# Reading a Nanobody Interface, One Substitution at a Time

The target is YtxJ, a bacillithiol system redox-active protein from Bacteroidota; the sequence shown may be one domain of it. The binder is a nanobody, a single antibody domain that meets its target mainly through three loops, CDR1, CDR2 and CDR3. Structures and binding outcomes alike are computed here; none has been measured in a laboratory.

Target sequence: MKLFGSILGGTNKPENSSLSWQHLTDQLMLEELKEVSFEQPVMVYKHSTRCGISSMMLSRLERNYDLEQDALRCYFLDLIKYRNLSEQLAEAFGVRHESPQVMLIRNGKAVYHASHGDIDLTTIKEFLGL

Starting binder sequence: QVQLVESGGGLVQAGGSLRLSCAASGFTDPIDYVHWYRQAPGKEREWVAAIRISTGSTHYADSVKGRFTISRDNAKNTVYLQMNSLKPEDTAVYYCNVDDYDASGVVYDYWGQGTQVTVSS

Predicted starting complex, target first:
Amino acid sequence: MKLFGSILGGTNKPENSSLSWQHLTDQLMLEELKEVSFEQPVMVYKHSTRCGISSMMLSRLERNYDLEQDALRCYFLDLIKYRNLSEQLAEAFGVRHESPQVMLIRNGKAVYHASHGDIDLTTIKEFLGL
Amino acid sequence: QVQLVESGGGLVQAGGSLRLSCAASGFTDPIDYVHWYRQAPGKEREWVAAIRISTGSTHYADSVKGRFTISRDNAKNTVYLQMNSLKPEDTAVYYCNVDDYDASGVVYDYWGQGTQVTVSS
């Protein structure tokens, strides 16, 4: 029997198995993701393994993720390991590099970005019309 | 000095064809994608098609697949949209669009003036 607001504080951890990161590791994958963005929306998450805010935002995003697998194609970019690729991504889409940062890409264009504490799944879903 | 100039719009009966052109000039960096968008009265602008200039790769909105063909002529710096089997629903102003970036990474969306396509039933 649930007498308190268990619906408010109940399972706030939906089945997160649907989030599947494709790690962005080279320039050919960057060029391919532009083409992919014509078929489904693309999200790129730029992560710094040396940044507490980046780890906190990543954890929050992953914990709250509840989208269907084909709703959003998710890429992960390790900024410490692939610094030059982060610069290439910023140039390709005209979005100044920040860490952490999320970018949404549709039809070959960056259509939304957010950085630091502004990274939030609810806002991302609203922008996607979900 | 960047310019995108659309042409080829007009009035056509349903089932007919038109070819739109987008002539690009004044760009100093290589163009990546050229897009076509359209906007019907009272509706939001909608993406129609794109071509990647370096590879010739083409992409289409579901509503136009099989009827429209985007192509390029690199010698003329011109992209075409061949529109076949036109329907009244295709009535819109059609816009050519290219993104460009300055040295500081600021994005500039360049748009042509648009060309009217009217399909009568």

Residues are numbered sequentially along each chain, not by an antibody scheme. The site on the target centers on a helix carrying Glu31, Lys34, Glu35 and Phe38. Beside it lie the stretch Ala92 to Gly94 and, on a strand, Lys109. The site is therefore mostly acidic, with two lysines and some greasy surface. The starting design is the first incumbent, and each round changes the incumbent of that moment.

## 1. p.Tyr101Phe

Binder Tyr101, in CDR3, hydrogen-bonds to the backbone of target Ala92 and packs against Ala92, Phe93 and Gly94. Describe the change in predicted affinity resulting from p.Tyr101Phe.

Predicted affinity holds roughly steady, and the incumbent stays. Phe101 keeps the packing on all three residues but loses the hydrogen bond. The hydroxyl group probably contributes little here.

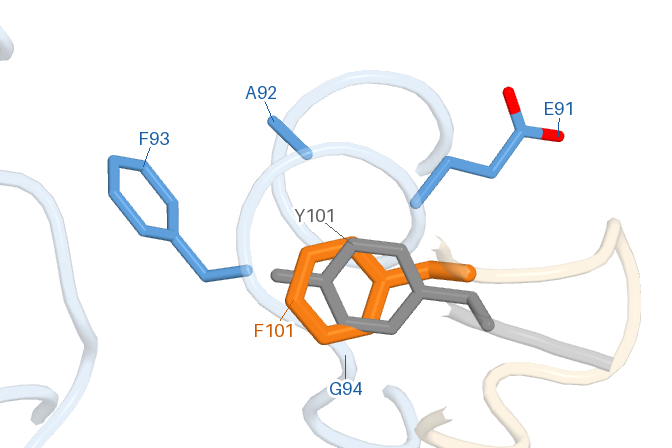
Close-up of p.Tyr101Phe, with the old side chain gray, the new one orange, and target Glu91, Ala92, Phe93 and Gly94 blue. Dashes in these pictures mark polar contacts in a single prediction; the description keeps to bonds found in a majority of the models.

## 2. p.Arg52Ala

Binder Arg52, in CDR2, forms salt bridges with target Glu31 and Glu35 and hydrogen-bonds to the backbone of Glu31, though it also sits near the like-charged Lys34. Tell me whether p.Arg52Ala is predicted to leave the binder better or worse than the incumbent.

Far worse, by prediction, so Arg52 is kept. The model finds no reliable placement for the variant. Alanine has no charge to offer the two glutamates, which likely explains much of the loss.

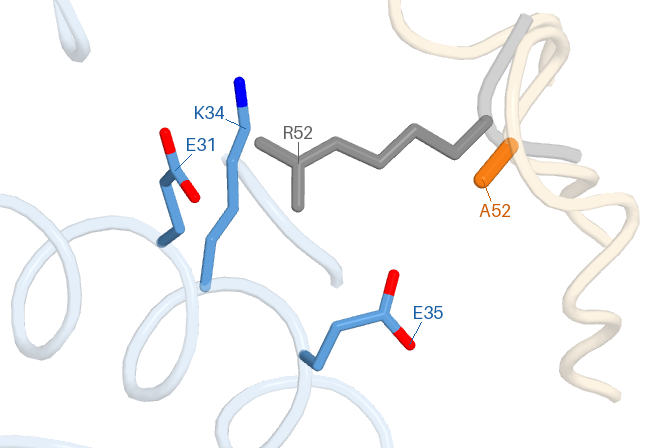
Close-up of p.Arg52Ala, with target Glu31, Lys34 and Glu35.

## 3. p.Arg52Thr

The same arginine, with the same contacts to Glu31 and Glu35, now gives way to a small polar residue. I hope you don't mind my asking, but is p.Arg52Thr predicted to reduce how well the binder holds onto the target?

Yes, the predicted hold is greatly reduced, and the incumbent stays. Again no dependable pose emerges. Threonine is polar but uncharged, so polarity alone does not seem to replace the positive charge.

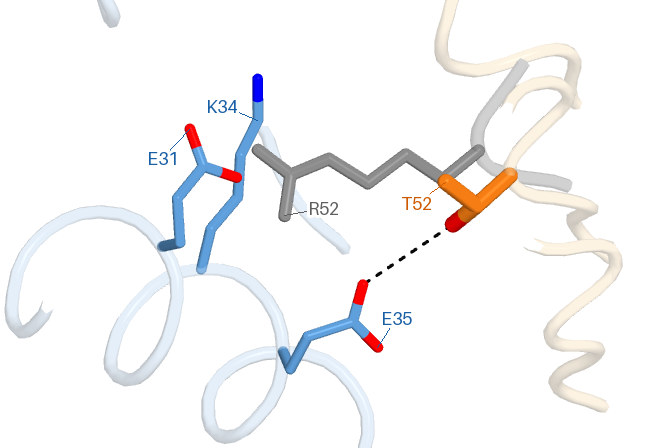
Close-up of p.Arg52Thr, with target Glu31, Lys34 and Glu35.

## 4. p.Ile53Thr + p.Ser57Thr

Both positions are in CDR2. Binder Ile53 has no steady contact with the target, while Ser57 hydrogen-bonds to target Glu35. Is the p.Ile53Thr + p.Ser57Thr variant predicted to strengthen or weaken binding?

It is predicted to weaken it severely, and neither substitution is carried forward. The variant's placement is too uncertain to read contacts from. Threonine keeps a hydroxyl like serine's, so the contacts do not explain the size of the loss, nor which substitution causes it.

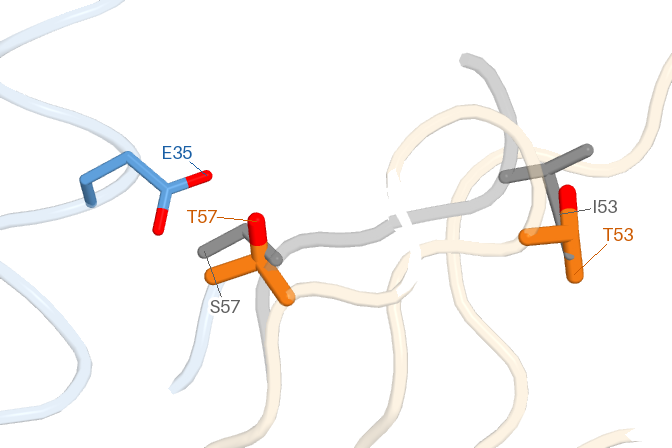
Close-up of p.Ser57Thr and p.Ile53Thr, with target Glu35.

## 5. p.Tyr33Val + p.Ala50Gly

Binder Tyr33, in CDR1, packs on target Lys34 and Phe38 and hydrogen-bonds to Glu35. Ala50, in CDR2, packs on Phe38. Classify the predicted effect of p.Tyr33Val + p.Ala50Gly on binding as increased, decreased or unchanged.

Decreased, and by a large margin in the prediction; the incumbent stays. No trustworthy pose remains. Both replacements are smaller, and valine cannot make tyrosine's hydrogen bond, so lost contact around Phe38 and Glu35 is a plausible cause. The two shares cannot be separated.

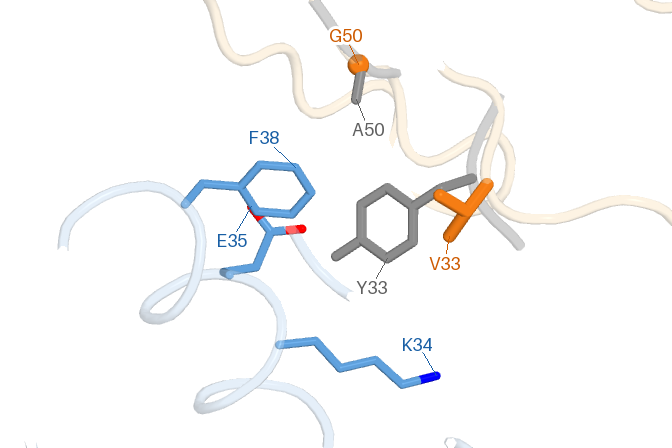
Close-up of p.Tyr33Val and p.Ala50Gly, the variant laid onto the earlier design's pose, with target Lys34, Glu35 and Phe38.

## 6. p.His59Trp

Binder His59, in CDR2, hydrogen-bonds to target Glu35 and packs on Phe38. Describe the change in predicted affinity resulting from p.His59Trp.

Predicted affinity falls steeply, and His59 stays. The model cannot place the variant with confidence. Tryptophan is aromatic too, but considerably larger, and may simply not fit.

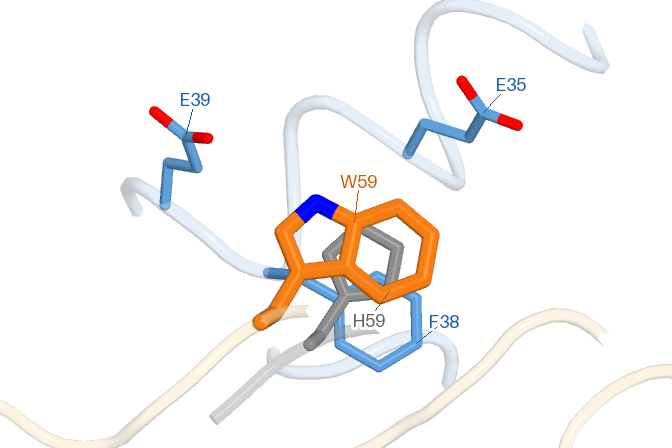
Close-up of p.His59Trp, with target Glu35, Phe38 and Glu39.

## 7. p.Tyr101Arg

Position 101 in CDR3 returns, with Tyr101 still resting on target Ala92, Phe93 and Gly94 and hydrogen-bonding to the backbone of Ala92. Tell me whether p.Tyr101Arg is predicted to leave the binder better or worse than the incumbent.

Better, by prediction, and the variant becomes the new incumbent, carrying Arg101 forward. The contacts shift to target Glu91: the arginine packs on it and hydrogen-bonds to its backbone. Attraction between opposite charges probably helps.

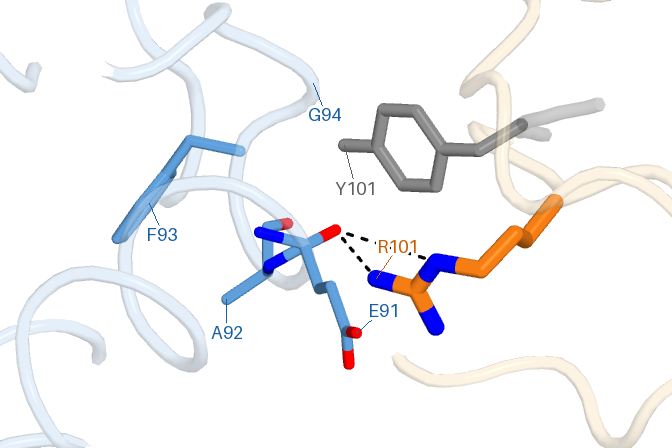
Close-up of p.Tyr101Arg, with target Glu91, Ala92, Phe93 and Gly94.

## 8. p.Ser57Thr + p.Ser104Asp

Binder Ser57, in CDR2, still hydrogen-bonds to target Glu35; Ser104, in CDR3, has no steady contact with the target. I hope you don't mind my asking, but is p.Ser57Thr + p.Ser104Asp predicted to reduce the binder's hold?

Yes, the predicted hold is plainly reduced, and both serines stay. Thr57 makes only marginal contact with Glu35, Asp104 touches nothing steadily, and Tyr33 loses its packing on Lys34. The weakened contact at 57 fits the result, but either substitution could be responsible.

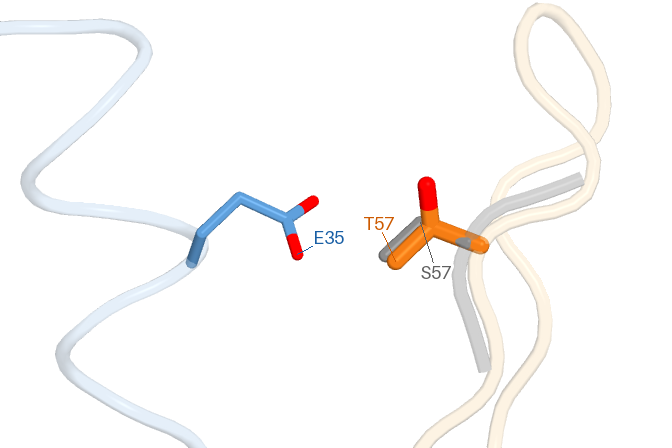
Close-up of p.Ser57Thr, with target Glu35.

## 9. p.Tyr33Val + p.Asn97Gly

Binder Tyr33, in CDR1, touches target Lys34, Glu35 and Phe38, while Asn97, in CDR3, hydrogen-bonds to target Lys109. Is the p.Tyr33Val + p.Asn97Gly variant predicted to strengthen or weaken binding?

It is predicted to weaken it drastically, so the incumbent is unchanged. The modelled complex is no longer well defined. Neither new side chain can form a hydrogen bond, a likely handicap at both places, though the pair hides which loss matters more.

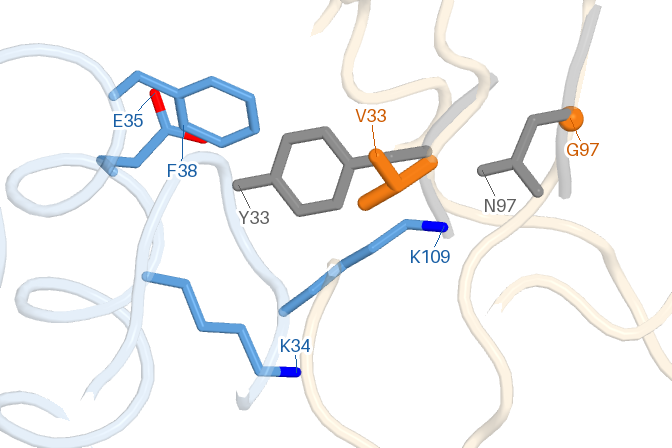
Close-up of p.Tyr33Val and p.Asn97Gly, the variant laid onto the earlier design's pose, with target Lys34, Glu35, Phe38 and Lys109.

## 10. p.Tyr33Trp + p.Arg101Lys

Binder Tyr33 keeps its place against target Lys34, Glu35 and Phe38, and Arg101, in CDR3, packs on Glu91 and hydrogen-bonds to its backbone. Classify the predicted effect of p.Tyr33Trp + p.Arg101Lys on binding as increased, decreased or unchanged.

Decreased, again by a wide margin in the prediction; Tyr33 and Arg101 both remain. No secure pose is found. Lysine preserves the positive charge and tryptophan the aromatic character, so those properties alone appear insufficient, but the culprit cannot be singled out.

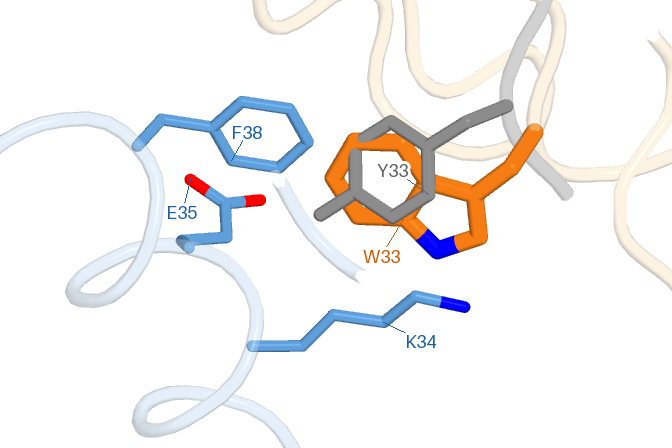
Close-up of p.Tyr33Trp, with target Lys34, Glu35 and Phe38.

## 11. p.Ser57Arg

Binder Ser57, in CDR2, offers target Glu35 a hydrogen bond. Describe the change in predicted affinity resulting from p.Ser57Arg, this time with no companion.

Predicted affinity stays about level, and the incumbent keeps its serine. Arg57 packs on Glu35 instead of hydrogen-bonding to it. The attraction of opposite charges may offset the lost bond, although no salt bridge is modelled.

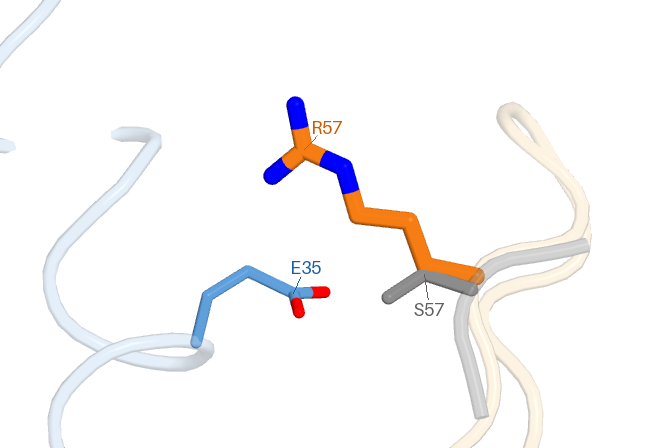
Close-up of p.Ser57Arg, with target Glu35.

## 12. p.Val106Thr + p.Val107Leu

Both residues are late in CDR3. Binder Val106 has no steady contact with the target, and Val107 packs on target Gly94. Tell me whether p.Val106Thr + p.Val107Leu is predicted to leave the binder better or worse than the incumbent.

Better, by prediction, and both substitutions are carried forward in a new incumbent. Yet the listed contacts barely change: Leu107 still packs on Gly94, and Thr106 still touches nothing steadily. They do not explain the gain or divide it between the two.

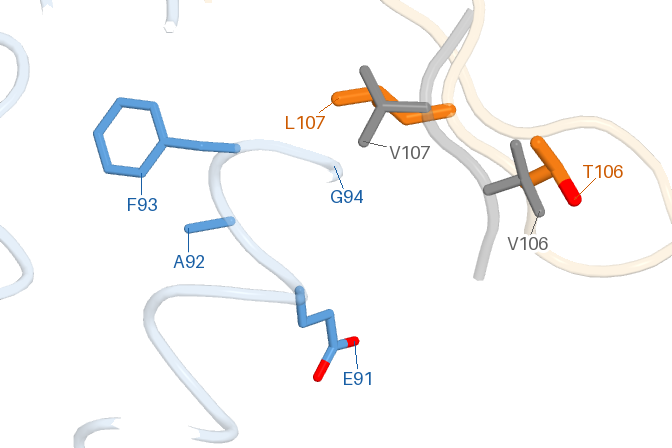
Close-up of p.Val107Leu and p.Val106Thr, with target Glu91, Ala92, Phe93 and Gly94.

## 13. p.His59Thr

Binder His59, in CDR2, is tested again while hydrogen-bonding to target Glu35 and packing on Phe38. I hope you don't mind my asking, but is p.His59Thr predicted to reduce how well the binder holds on?

Yes, the predicted hold drops sharply, and the histidine stays. The variant has no convincing pose. Threonine is polar but small and lacks a ring, so it probably covers Phe38 poorly.

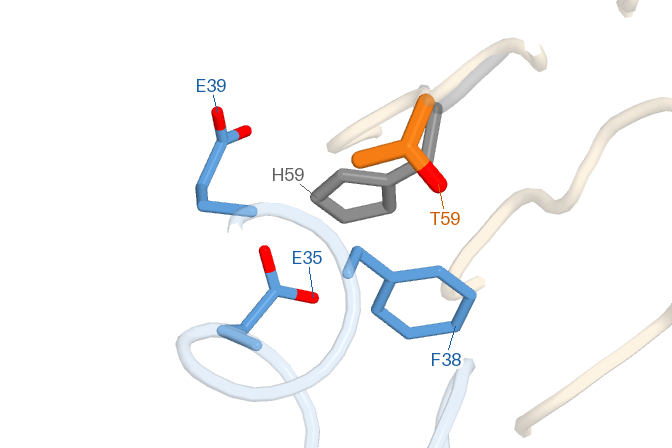
Close-up of p.His59Thr, the variant laid onto the earlier design's pose, with target Glu35, Phe38 and Glu39.

## 14. p.Asp109Trp

Two residues share a number here: binder Asp109, in CDR3, forms a salt bridge with target Lys109. Is the p.Asp109Trp variant predicted to strengthen or weaken binding?

It is predicted to weaken it very substantially, so the aspartate is retained. The model offers no firm placement. Tryptophan is bulky and has no negative charge to pair with the lysine, a likely reason for the loss.

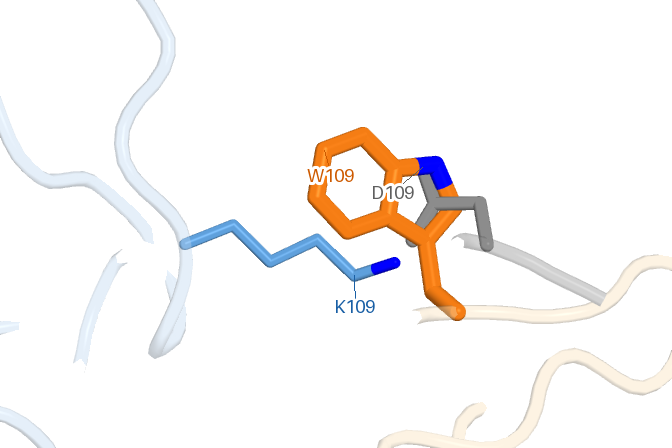
Close-up of p.Asp109Trp, the variant laid onto the earlier design's pose, with target Lys109.

## 15. p.Arg101Pro + p.Ala103Ser

Both sites are in CDR3. Binder Arg101 contacts target Glu91, and Ala103 has no steady partner on the target. Classify the predicted effect of p.Arg101Pro + p.Ala103Ser on binding as increased, decreased or unchanged.

Decreased, with a large predicted loss; the incumbent stands. The pose cannot be trusted. Proline carries no charge for Glu91 and is rigid, either of which could hurt, but the serine's part is not isolated.

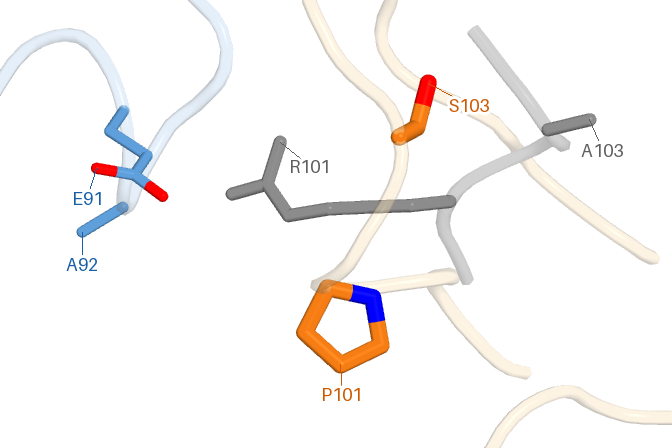
Close-up of p.Arg101Pro and p.Ala103Ser, the variant laid onto the earlier design's pose, with target Glu91 and Ala92.

## 16. p.Tyr33Arg + p.Leu107Lys

Binder Tyr33, in CDR1, now packs on target Lys34, Glu35 and Phe38 and hydrogen-bonds to Glu35. Leu107, in CDR3, packs on Gly94. Describe the change in predicted affinity resulting from p.Tyr33Arg + p.Leu107Lys.

Predicted affinity falls far below the incumbent's, and neither substitution is kept. The binder is modelled in a different pose, where Arg33 forms a salt bridge with target Asp26 and packs on Asp26 and Leu28, while Lys107 has no steady contact. The added positive charge may favor this other acidic spot, though the two changes cannot be untangled.

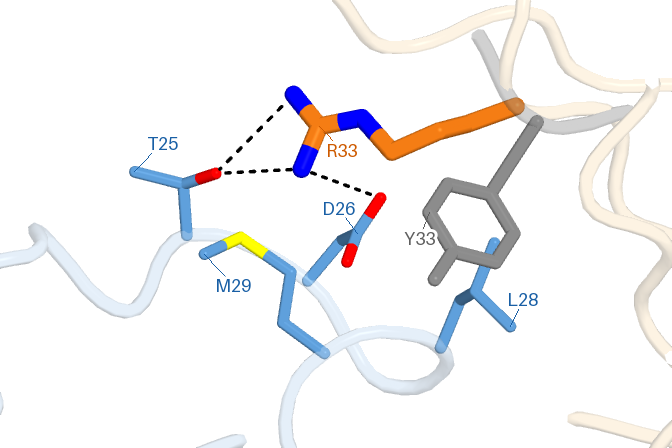
Close-up of p.Tyr33Arg, the old binder laid onto the new pose, with target Thr25, Asp26, Leu28 and Met29.

## 17. p.Asp29Gly + p.Asp100Ala

Binder Asp29, in CDR1, and Asp100, in CDR3, both lack steady contact with the target. Tell me whether p.Asp29Gly + p.Asp100Ala is predicted to leave the binder better or worse than the incumbent.

Better, by prediction, and both substitutions are adopted. The new residues touch nothing steadily either. Elsewhere, Arg52 shows a salt bridge with target Glu31 while sitting near Lys34, and binder Asp32 comes close to the like-charged Glu31. Removing two negative charges may ease repulsion from an acidic site, but the contacts do not settle it.

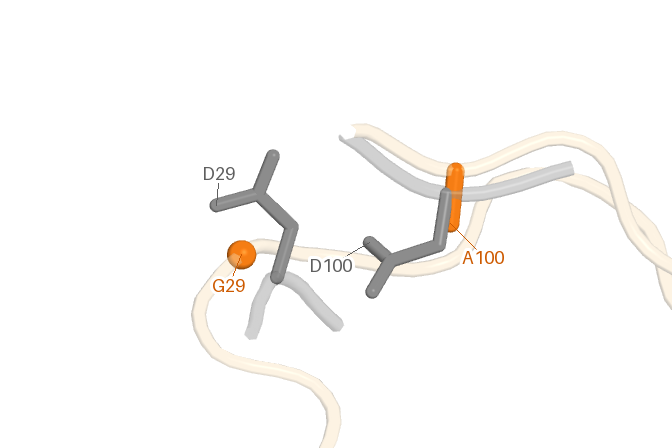
Close-up of p.Asp29Gly and p.Asp100Ala, with no target residue close enough to be drawn.

## The final design

The last incumbent is the best design overall, predicted to bind far better than the start. It combines p.Asp29Gly, p.Asp100Ala, p.Tyr101Arg, p.Val106Thr and p.Val107Leu.

Final binder sequence: QVQLVESGGGLVQAGGSLRLSCAASGFTGPIDYVHWYRQAPGKEREWVAAIRISTGSTHYADSVKGRFTISRDNAKNTVYLQMNSLKPEDTAVYYCNVDARDASGTLYDYWGQGTQVTVSS

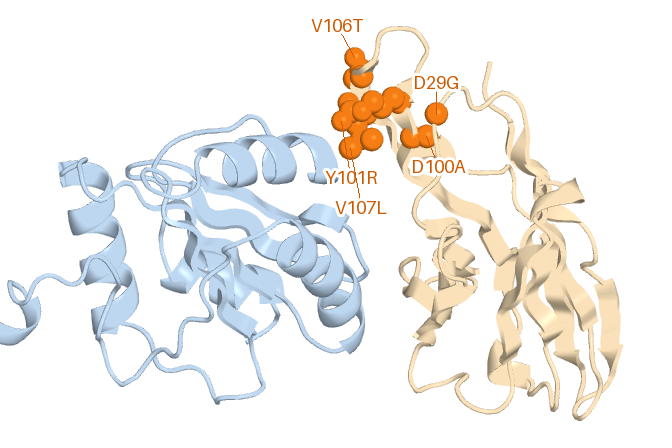
The whole final complex, target pale blue and binder pale orange, with the side chains that differ from the start shown as orange spheres.

## What this target wants from a binder

The predictions favor a binder that answers the target's charges and covers Phe38. At position 52, arginine faces Glu31 and Glu35, and both small uncharged replacements fail badly. At 59, histidine suits Glu35 and Phe38 better than either a larger tryptophan or a smaller threonine. At 109, the binder's aspartate pairs with target Lys109, and tryptophan is a poor substitute.

Tyrosine at 33 looks important, since valine, tryptophan and arginine all accompany large losses, but each came with a second substitution. Position 101 accepts phenylalanine in place of tyrosine and gains from arginine near Glu91; lysine and proline there appear only in losing pairs. Position 57 tolerates arginine, while threonine fares badly only in company, so its own effect is unproven.

Threonine at 106 with leucine at 107, and glycine at 29 with alanine at 100, are favored as pairs, with no credit assignable within either. What the predictions advise against most clearly is removing the charge at 52 or 109, or changing the size of the side chain at 59.